# Nanobody variants against a DUF2250 domain-containing protein

The starting design was a 119-residue nanobody that set all three CDR loops against a largely helical site on a DUF2250 domain-containing protein from Thermoproteota. All structures and binding outcomes here were computed predictions, not measurements.

Target: MLWCSWSPSTGRGAAVARLGREELEALRRLRSLISELTPEEHKVFSYIWDNISVGELLFEKDMVHIHGIRKPYLVAMRLRERGLIERGEGCYNLARWLRRLRMKVGRFEELLRVLERPLATL

Starting binder, numbered sequentially: EVQLVESGGGLVQPGRSLTLSCAASGFVHILVWMGWYRQAPGKQRELVAAIQAQEKTYADSVKGRFTISRDNAKNSIYLQMNSLRPEDTALYYCARRRVTLSGGSYLVWGQGTQVTVSS

Predicted starting complex, target first:
């Protein structure tokens, strides 16, 4: 099955008032998992978060050429092991449980602002 | 791997102040839960204050007197302790949460720094 297609989603800046219980549970889990990322893992995850789905060849080129990550495949496999991404046929995808959240929050910069707020205010 | 080292403990008189520091030996993400615990002789270790991102929590017994803070550039957290009382006497520990691949979590502890509040 090809997992590399994804419908466009609408990003929203800090619109936490529209987060339902499912998205808040995802945020809580994501907060814990992001806290364990190395700087390289953080950079790779932010890239895949923003793209939602990316071909492996483009991913390898961008990570090495633009971001200086020596072995992007190994970083991606650690992110997959943590449950943050999935590997499809020739691609990397944002993990399925994160996609509704991504649709409501938008780009990674907005995610970080949301994660830095007290969860009680969401 | 990442180690936590507390400092700043000592002997002080009631009503005085101390600042405790906890330095991590390596990178600690801003979203990592970190906290201060204390253990008085014969008692169980108790949470005093915690910080995660911008969220701070305090034990009722220290609210208004203690303030936790974080300096991300130094991979450090601090505990400002004002209006110290004899009942604050304890061994103070820094802790951080780690999340395992199986989904569990556990705390990593420092070695502790002694605070003694006595006349």
């Amino acid at each position: 099955m090809l997992w590399c297609s994804w419908s466009p989603s609408t990003g929203r800046g800090a619109a936490v008032a529209r987060l339902g219980r499912e998205e808040l549970e995802a945020l809580r889990r994501l907060r814990s998992l992001i806290s364990e990322l190395t700087p390289e893992e953080h950079k790779v995850f932010s890239y895949i978060w923003d793209n939602i789905s990316v071909g492996e060849l483009l991913f390898e080129k961008d990570m090495v050429h633009i971001h200086g990550i020596r072995k992007p495949y190994l970083v991606a496999m650690r992110l997959r092991e943590r449950g943050l991404i999935e590997r499809g046929e020739g691609c990397y995808n944002l993990a399925r449980w994160l996609r509704r959240l991504r649709m409501k929050v938008g780009r990674f910069e907005e995610l970080l602002r949301v994660l830095e707020r007290p969860l009680a205010t969401l | 791997e990442v180690q936590l080292v507390e400092s700043g403990g000592g002997l002080v008189q009631p009503g005085r102040s101390l600042t405790l520091s906890c330095a991590a030996s390596g990178f600690v993400h801003i979203l990592v839960w970190m906290g201060w615990y204390r253990q008085a002789p014969g008692k169980q270790r108790e949470l005093v204050a915690a910080i995660q991102a911008q969220e701070k929590t305090y034990a009722d017994s220290v609210k208004g007197r203690f303030t936790i803070s974080r300096d991300n550039a130094k991979n450090s957290i601090y505990l400002q302790m004002n209006s110290l009382r004899p009942e604050d006497t304890a061994l103070y520990y820094c802790a951080r949460r780690r999340v395992t691949l199986s989904g569990g979590s556990y705390l990593v502890w420092g070695q502790g720094t002694q605070v003694t509040v006595s006349s």

In CDR1, Phe27 rested on target Pro39, His29 hydrogen-bonded to target His42, and Leu31 sat among target Arg31, Ile34, Ser35 and Leu115. CDR2 met target Arg31, Glu116 and Pro118. In CDR3, Arg96 and Arg98 formed salt bridges with target Glu36, while Leu101 reached target Glu81 and Arg82. Every edit was made on the current lead, the best binder up to that point.

## Variant 1

Computationally, the binder carrying Val99 to Lys and Leu101 to Arg bound less well than the starting design. Val99 had lain against target Ser32 and Glu36, and Leu101 against target Glu81 and Arg82. The variant had no reliable pose, but nearby glutamates were apparently not enough to favor this pair of positive charges.

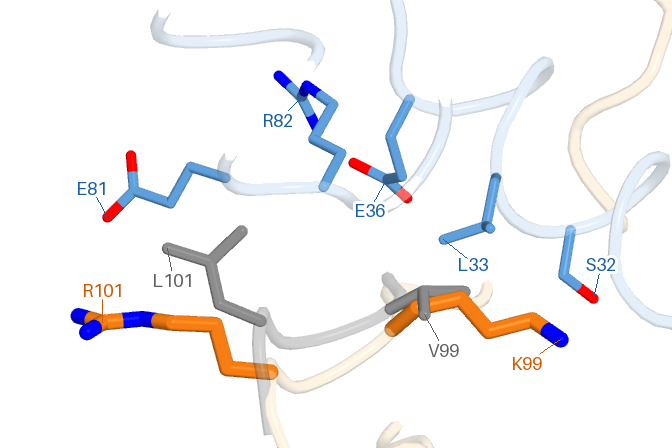
Val99 to Lys and Leu101 to Arg on the earlier pose, with old side chains gray, new ones orange, and target residues including Glu36, Glu81 and Arg82 blue. Throughout, dashed lines are the polar contacts of just the one model drawn; the text goes by what most predictions agree on, which may be fewer bonds.

## Variant 2

Together, Arg98 to Ser and Val99 to Lys reduced predicted affinity. Serine could not reproduce the arginine's salt bridge to target Glu36, a plausible cost, although the pose was uncertain and the lysine may also have contributed.

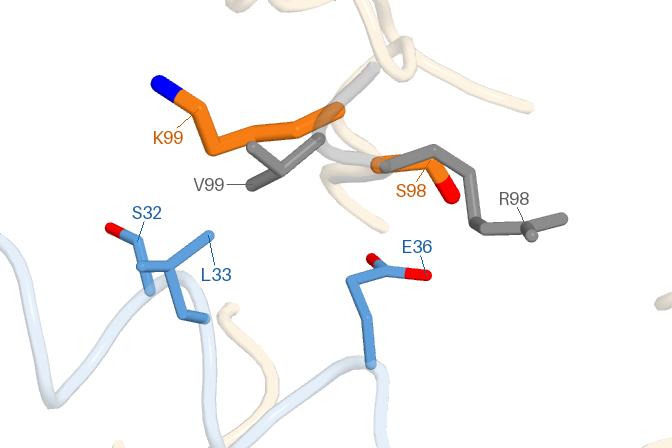
Arg98 to Ser and Val99 to Lys on the earlier pose, beside target Ser32 and Glu36.

## Variant 3

Gln54 to Arg with Arg97 to Tyr amounted to a downgrade in predicted binding. Gln54 had leaned on target Glu116 and shared a backbone hydrogen bond with it, whereas Arg97 only grazed target Glu36. With no dependable placement for the variant, neither edit could be singled out.

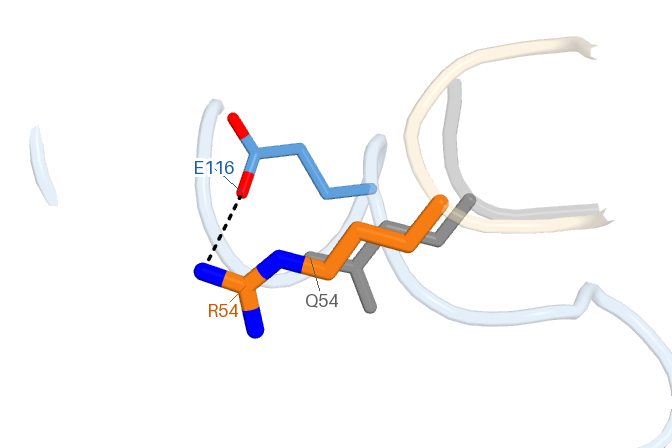
Gln54 to Arg beside target Glu116.

## Variant 4

With Arg97 to His, the modelled association seemed to deteriorate. The arginine's marginal contact with target Glu36 did not explain this, and the new pose was unresolved. Arg97 may have helped through its charge or by supporting the shape of CDR3.

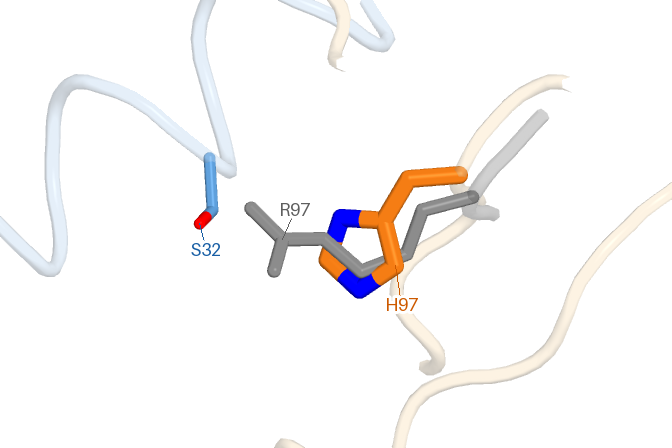
Arg97 to His with target Ser32.

## Variant 5

Leu31 to Thr with Arg96 to Lys was predicted to weaken the complex. Threonine offered less hydrophobic surface to target Ile34 and Leu115, and lysine kept the charge but lacked the guanidinium group that had paired with target Glu36. Either could have mattered, and no trustworthy pose emerged.

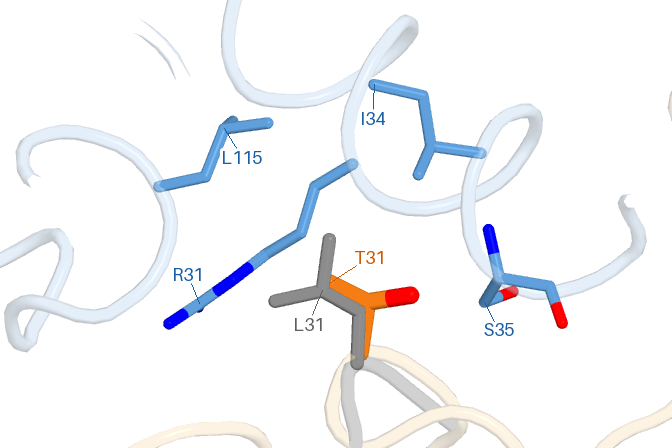
Leu31 to Thr on the earlier pose, among target Arg31, Ile34, Ser35 and Leu115.

## Variant 6

Computationally, the binder carrying Gln54 to Tyr bound comparably to the current lead. Tyrosine still lay against target Glu116, but the backbone hydrogen bond was gone, so the ring's packing perhaps offset that loss. The starting design remained the current lead.

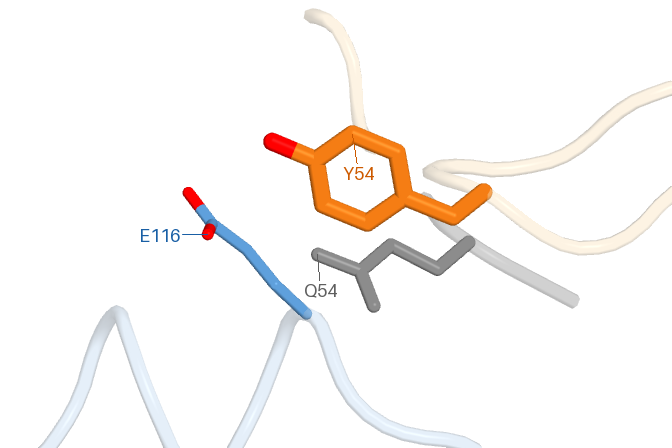
Gln54 to Tyr beside target Glu116.

## Variant 7

Together, Ile30 to Tyr and Gln54 to Leu greatly enhanced predicted affinity. Where Ile30 had only brushed target Glu116, Tyr30 pressed against it and made a hydrogen bond. Leu54 preserved both the packing and the backbone bond with that glutamate, and binder Arg98 gained packing on target Glu36. The edits' separate shares were unknown, and both were carried forward.

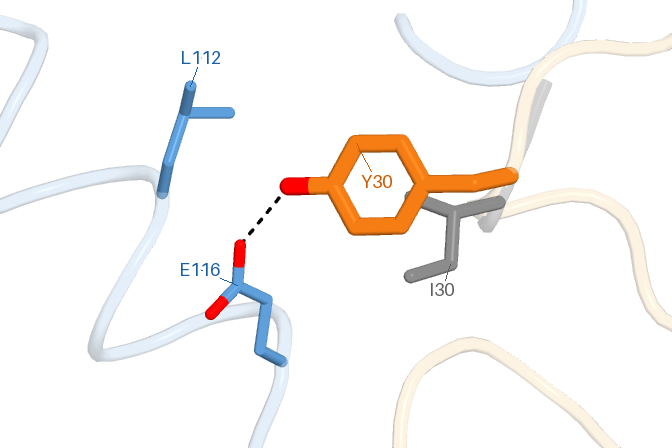
Ile30 to Tyr beside target Leu112 and Glu116.

## Variant 8

Tyr30 to Phe with Ala53 to Gly was an upgrade to predicted binding. Without its hydroxyl, the ring traded contact with target Glu116 for target Leu112, a natural hydrophobic partner. Gly53 scarcely reached target Glu116, but binder Leu31 now met it. The tyrosine's hydrogen bond thus appeared dispensable, at least alongside glycine. Both edits were kept.

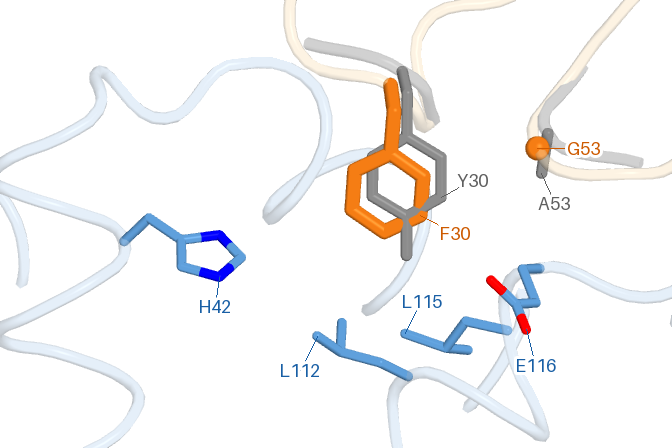
Tyr30 to Phe and Ala53 to Gly with target His42, Leu112, Leu115 and Glu116.

## Variant 9

With Leu31 to Trp, the modelled association seemed to deteriorate sharply. Leucine had fitted among target Arg31, Ile34, Ser35, Leu115 and Glu116, between two helical stretches. The indole was probably too large for that space, although the variant could not be placed with confidence.

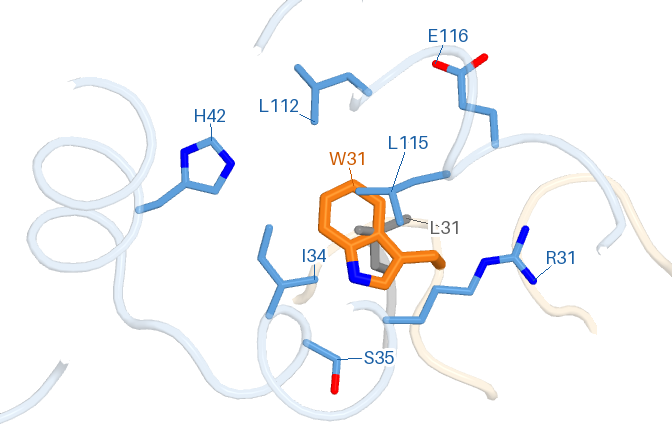
Leu31 to Trp among target residues including Arg31, Ile34, Ser35 and Leu115.

## Variant 10

Val32 to Ala was predicted to strengthen the complex. Valine had rested on target Ser35, which alanine hardly touched, so the contacts alone did not explain the gain. A smaller side chain may have eased crowding against the helix. Ala32 joined the current lead.

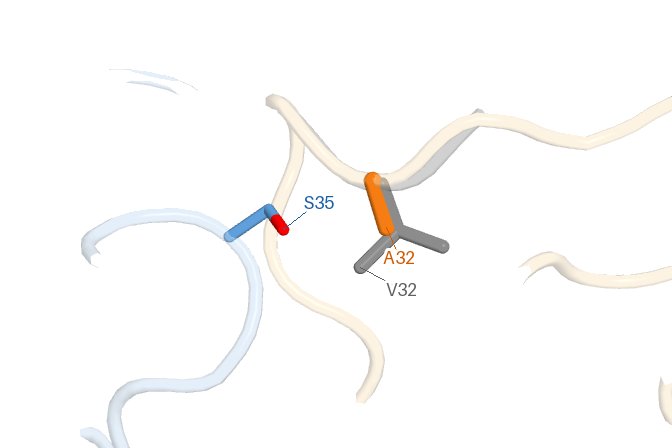
Val32 to Ala beside target Ser35.

## Variant 11

Computationally, the binder carrying Phe27 to Lys and Val99 to Ile bound far less well than the current lead. Phe27 had covered target Thr38 and Pro39, and aromatic rings generally pack well on proline. Losing that ring was a plausible cause, but isoleucine also added bulk near target Ser32, and no reliable pose separated the two effects.

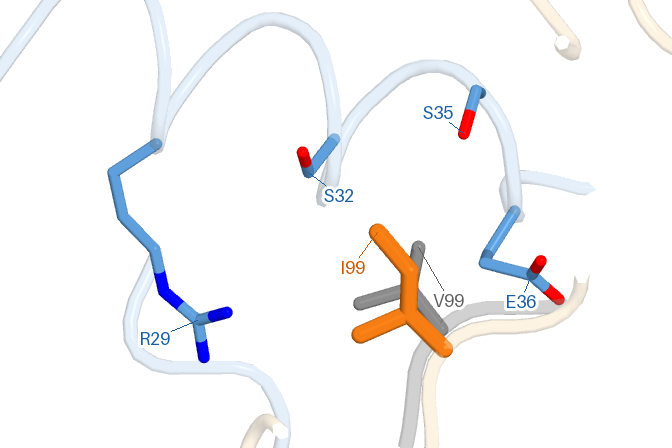
Val99 to Ile on the earlier pose, near target Arg29, Ser32, Ser35 and Glu36.

## Variant 12

The His29 to Leu edit greatly reduced predicted affinity. Histidine had touched target Ile34 and Ser35 while hydrogen-bonding to target His42, but leucine held no stable contact. Binder Phe27 also lost target Thr38 and Pro39, and binder Leu31 lost target Ser35. New contacts from binder Val28, Phe30 and Arg96 did not compensate, suggesting that histidine helped position the whole of CDR1.

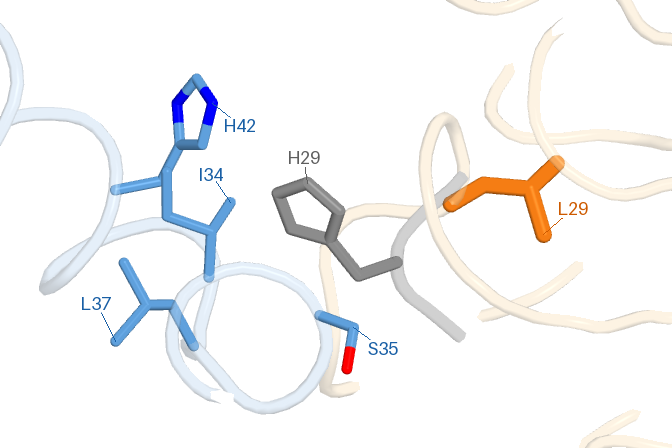
His29 to Leu with target Ile34, Ser35, Leu37 and His42.

## Variant 13

Arg98 to Lys with Thr100 to Trp counted as a downgrade in predicted binding. Lysine retained the packing and salt bridge with target Glu36, and neither residue at binder position 100 engaged the target consistently. The contacts left this loss unexplained.

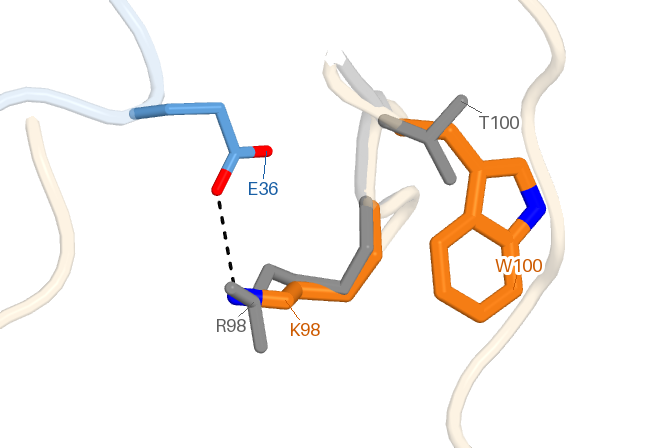
Arg98 to Lys and Thr100 to Trp with target Glu36.

## Variant 14

With Phe27 to Glu and Leu101 to Asp, the modelled association seemed to deteriorate severely. Acids replaced hydrophobic side chains that had covered target Thr38 and Pro39 at one patch and target Glu81 and Arg82 at another. Lost packing and repulsion from target Glu81 were possible causes, though the pose was uncertain.

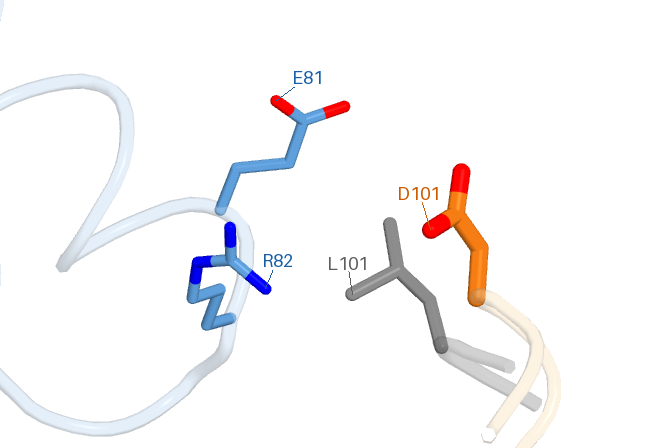
Leu101 to Asp on the earlier pose, beside target Glu81 and Arg82.

## Variant 15

Arg98 to Ser alone was predicted to weaken the complex. The salt bridge and packing with target Glu36 dwindled to a glancing contact, and binder Leu31 lost touch with target Arg31. Binder Arg96 gained a hydrogen bond to the backbone of target Ser35, which apparently could not replace the charge pair.

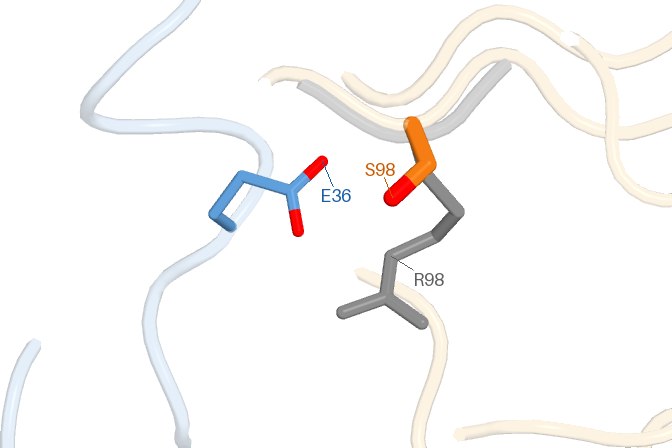
Arg98 to Ser beside target Glu36.

## Variant 16

Computationally, the binder carrying Leu31 to Tyr compared very unfavorably with the current lead. As with tryptophan, no credible pose resulted. The space that leucine filled beside target Ile34 and Leu115 seemed unable to take a large, rigid ring.

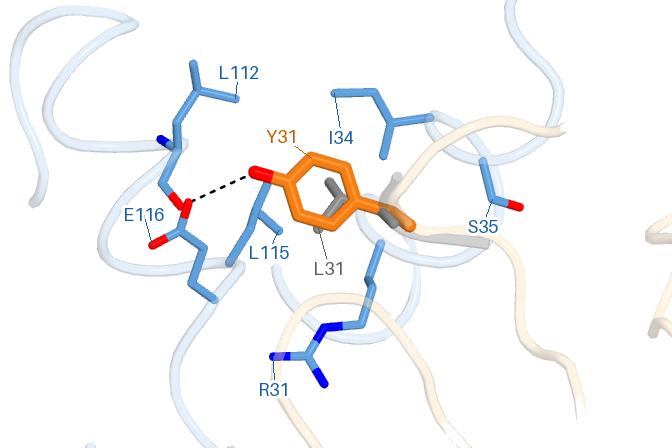
Leu31 to Tyr among target residues including Ile34, Ser35, Leu112 and Leu115.

## Variant 17

Together, Val99 to Pro and Ser102 to Gly reduced predicted affinity. Proline, which has no backbone NH, touched target Glu36 but lost valine's hydrogen bond to it and the packing on target Ser32. Binder Arg98 and Leu101 also lost their packing, suggesting that CDR3 had shifted. Position 102 had no lasting contact before or after, though glycine could have loosened the loop.

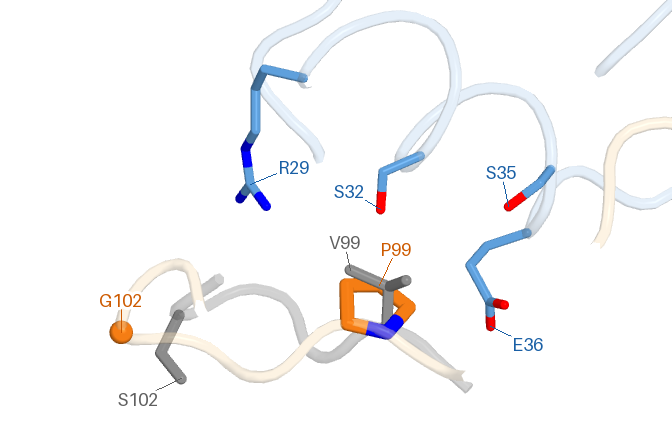
Val99 to Pro and Ser102 to Gly with target Arg29, Ser32, Ser35 and Glu36.

## Variant 18

Leu101 to Glu was a downgrade to predicted binding. Leucine had lain across target Glu81 and Arg82, whereas glutamate only skimmed the former. Despite its charges, this patch seemed to prefer a nonpolar partner, perhaps against the carbon stems of its side chains.

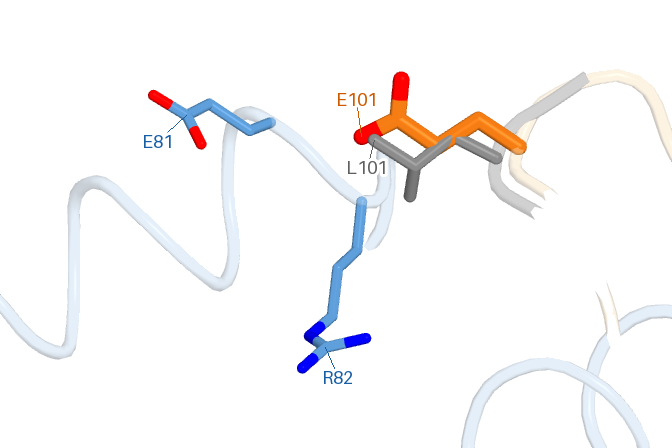
Leu101 to Glu beside target Glu81 and Arg82.

## The final design and what the target wants

Variant 10 was the best overall, with far better predicted binding than the start and a confidently modelled interface. Its net edits were Ile30 to Phe, Val32 to Ala, Ala53 to Gly and Gln54 to Leu.

Final binder: EVQLVESGGGLVQPGRSLTLSCAASGFVHFLAWMGWYRQAPGKQRELVAAIQGLEKTYADSVKGRFTISRDNAKNSIYLQMNSLRPEDTALYYCARRRVTLSGGSYLVWGQGTQVTVSS

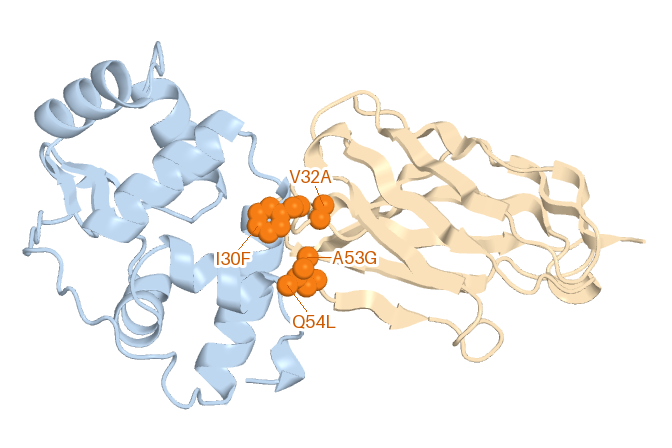
The final complex, with the target pale blue, the binder pale orange and side chains that differ from the start as orange spheres.

In CDR1, the predictions favored His29 for its bond to target His42, the medium-sized aliphatic Leu31 against target Ile34 and Leu115, and a small residue at binder position 32. They also favored Phe27 on target Pro39 and Phe30 on target Leu112, though that evidence came from paired edits. The same caveat applied to Gly53 and Leu54 in CDR2, where the backbone met target Glu116.

In CDR3, the predictions favored keeping Arg97, pairing Arg98 and the Val99 backbone with target Glu36, and laying a hydrophobic Leu101 over target Glu81 and Arg82. They disfavored serine at binder position 98 and glutamate at 101, and every pair that replaced Val99 fared worse. The single edits they most strongly disfavored were leucine in place of His29 and tryptophan or tyrosine in place of Leu31.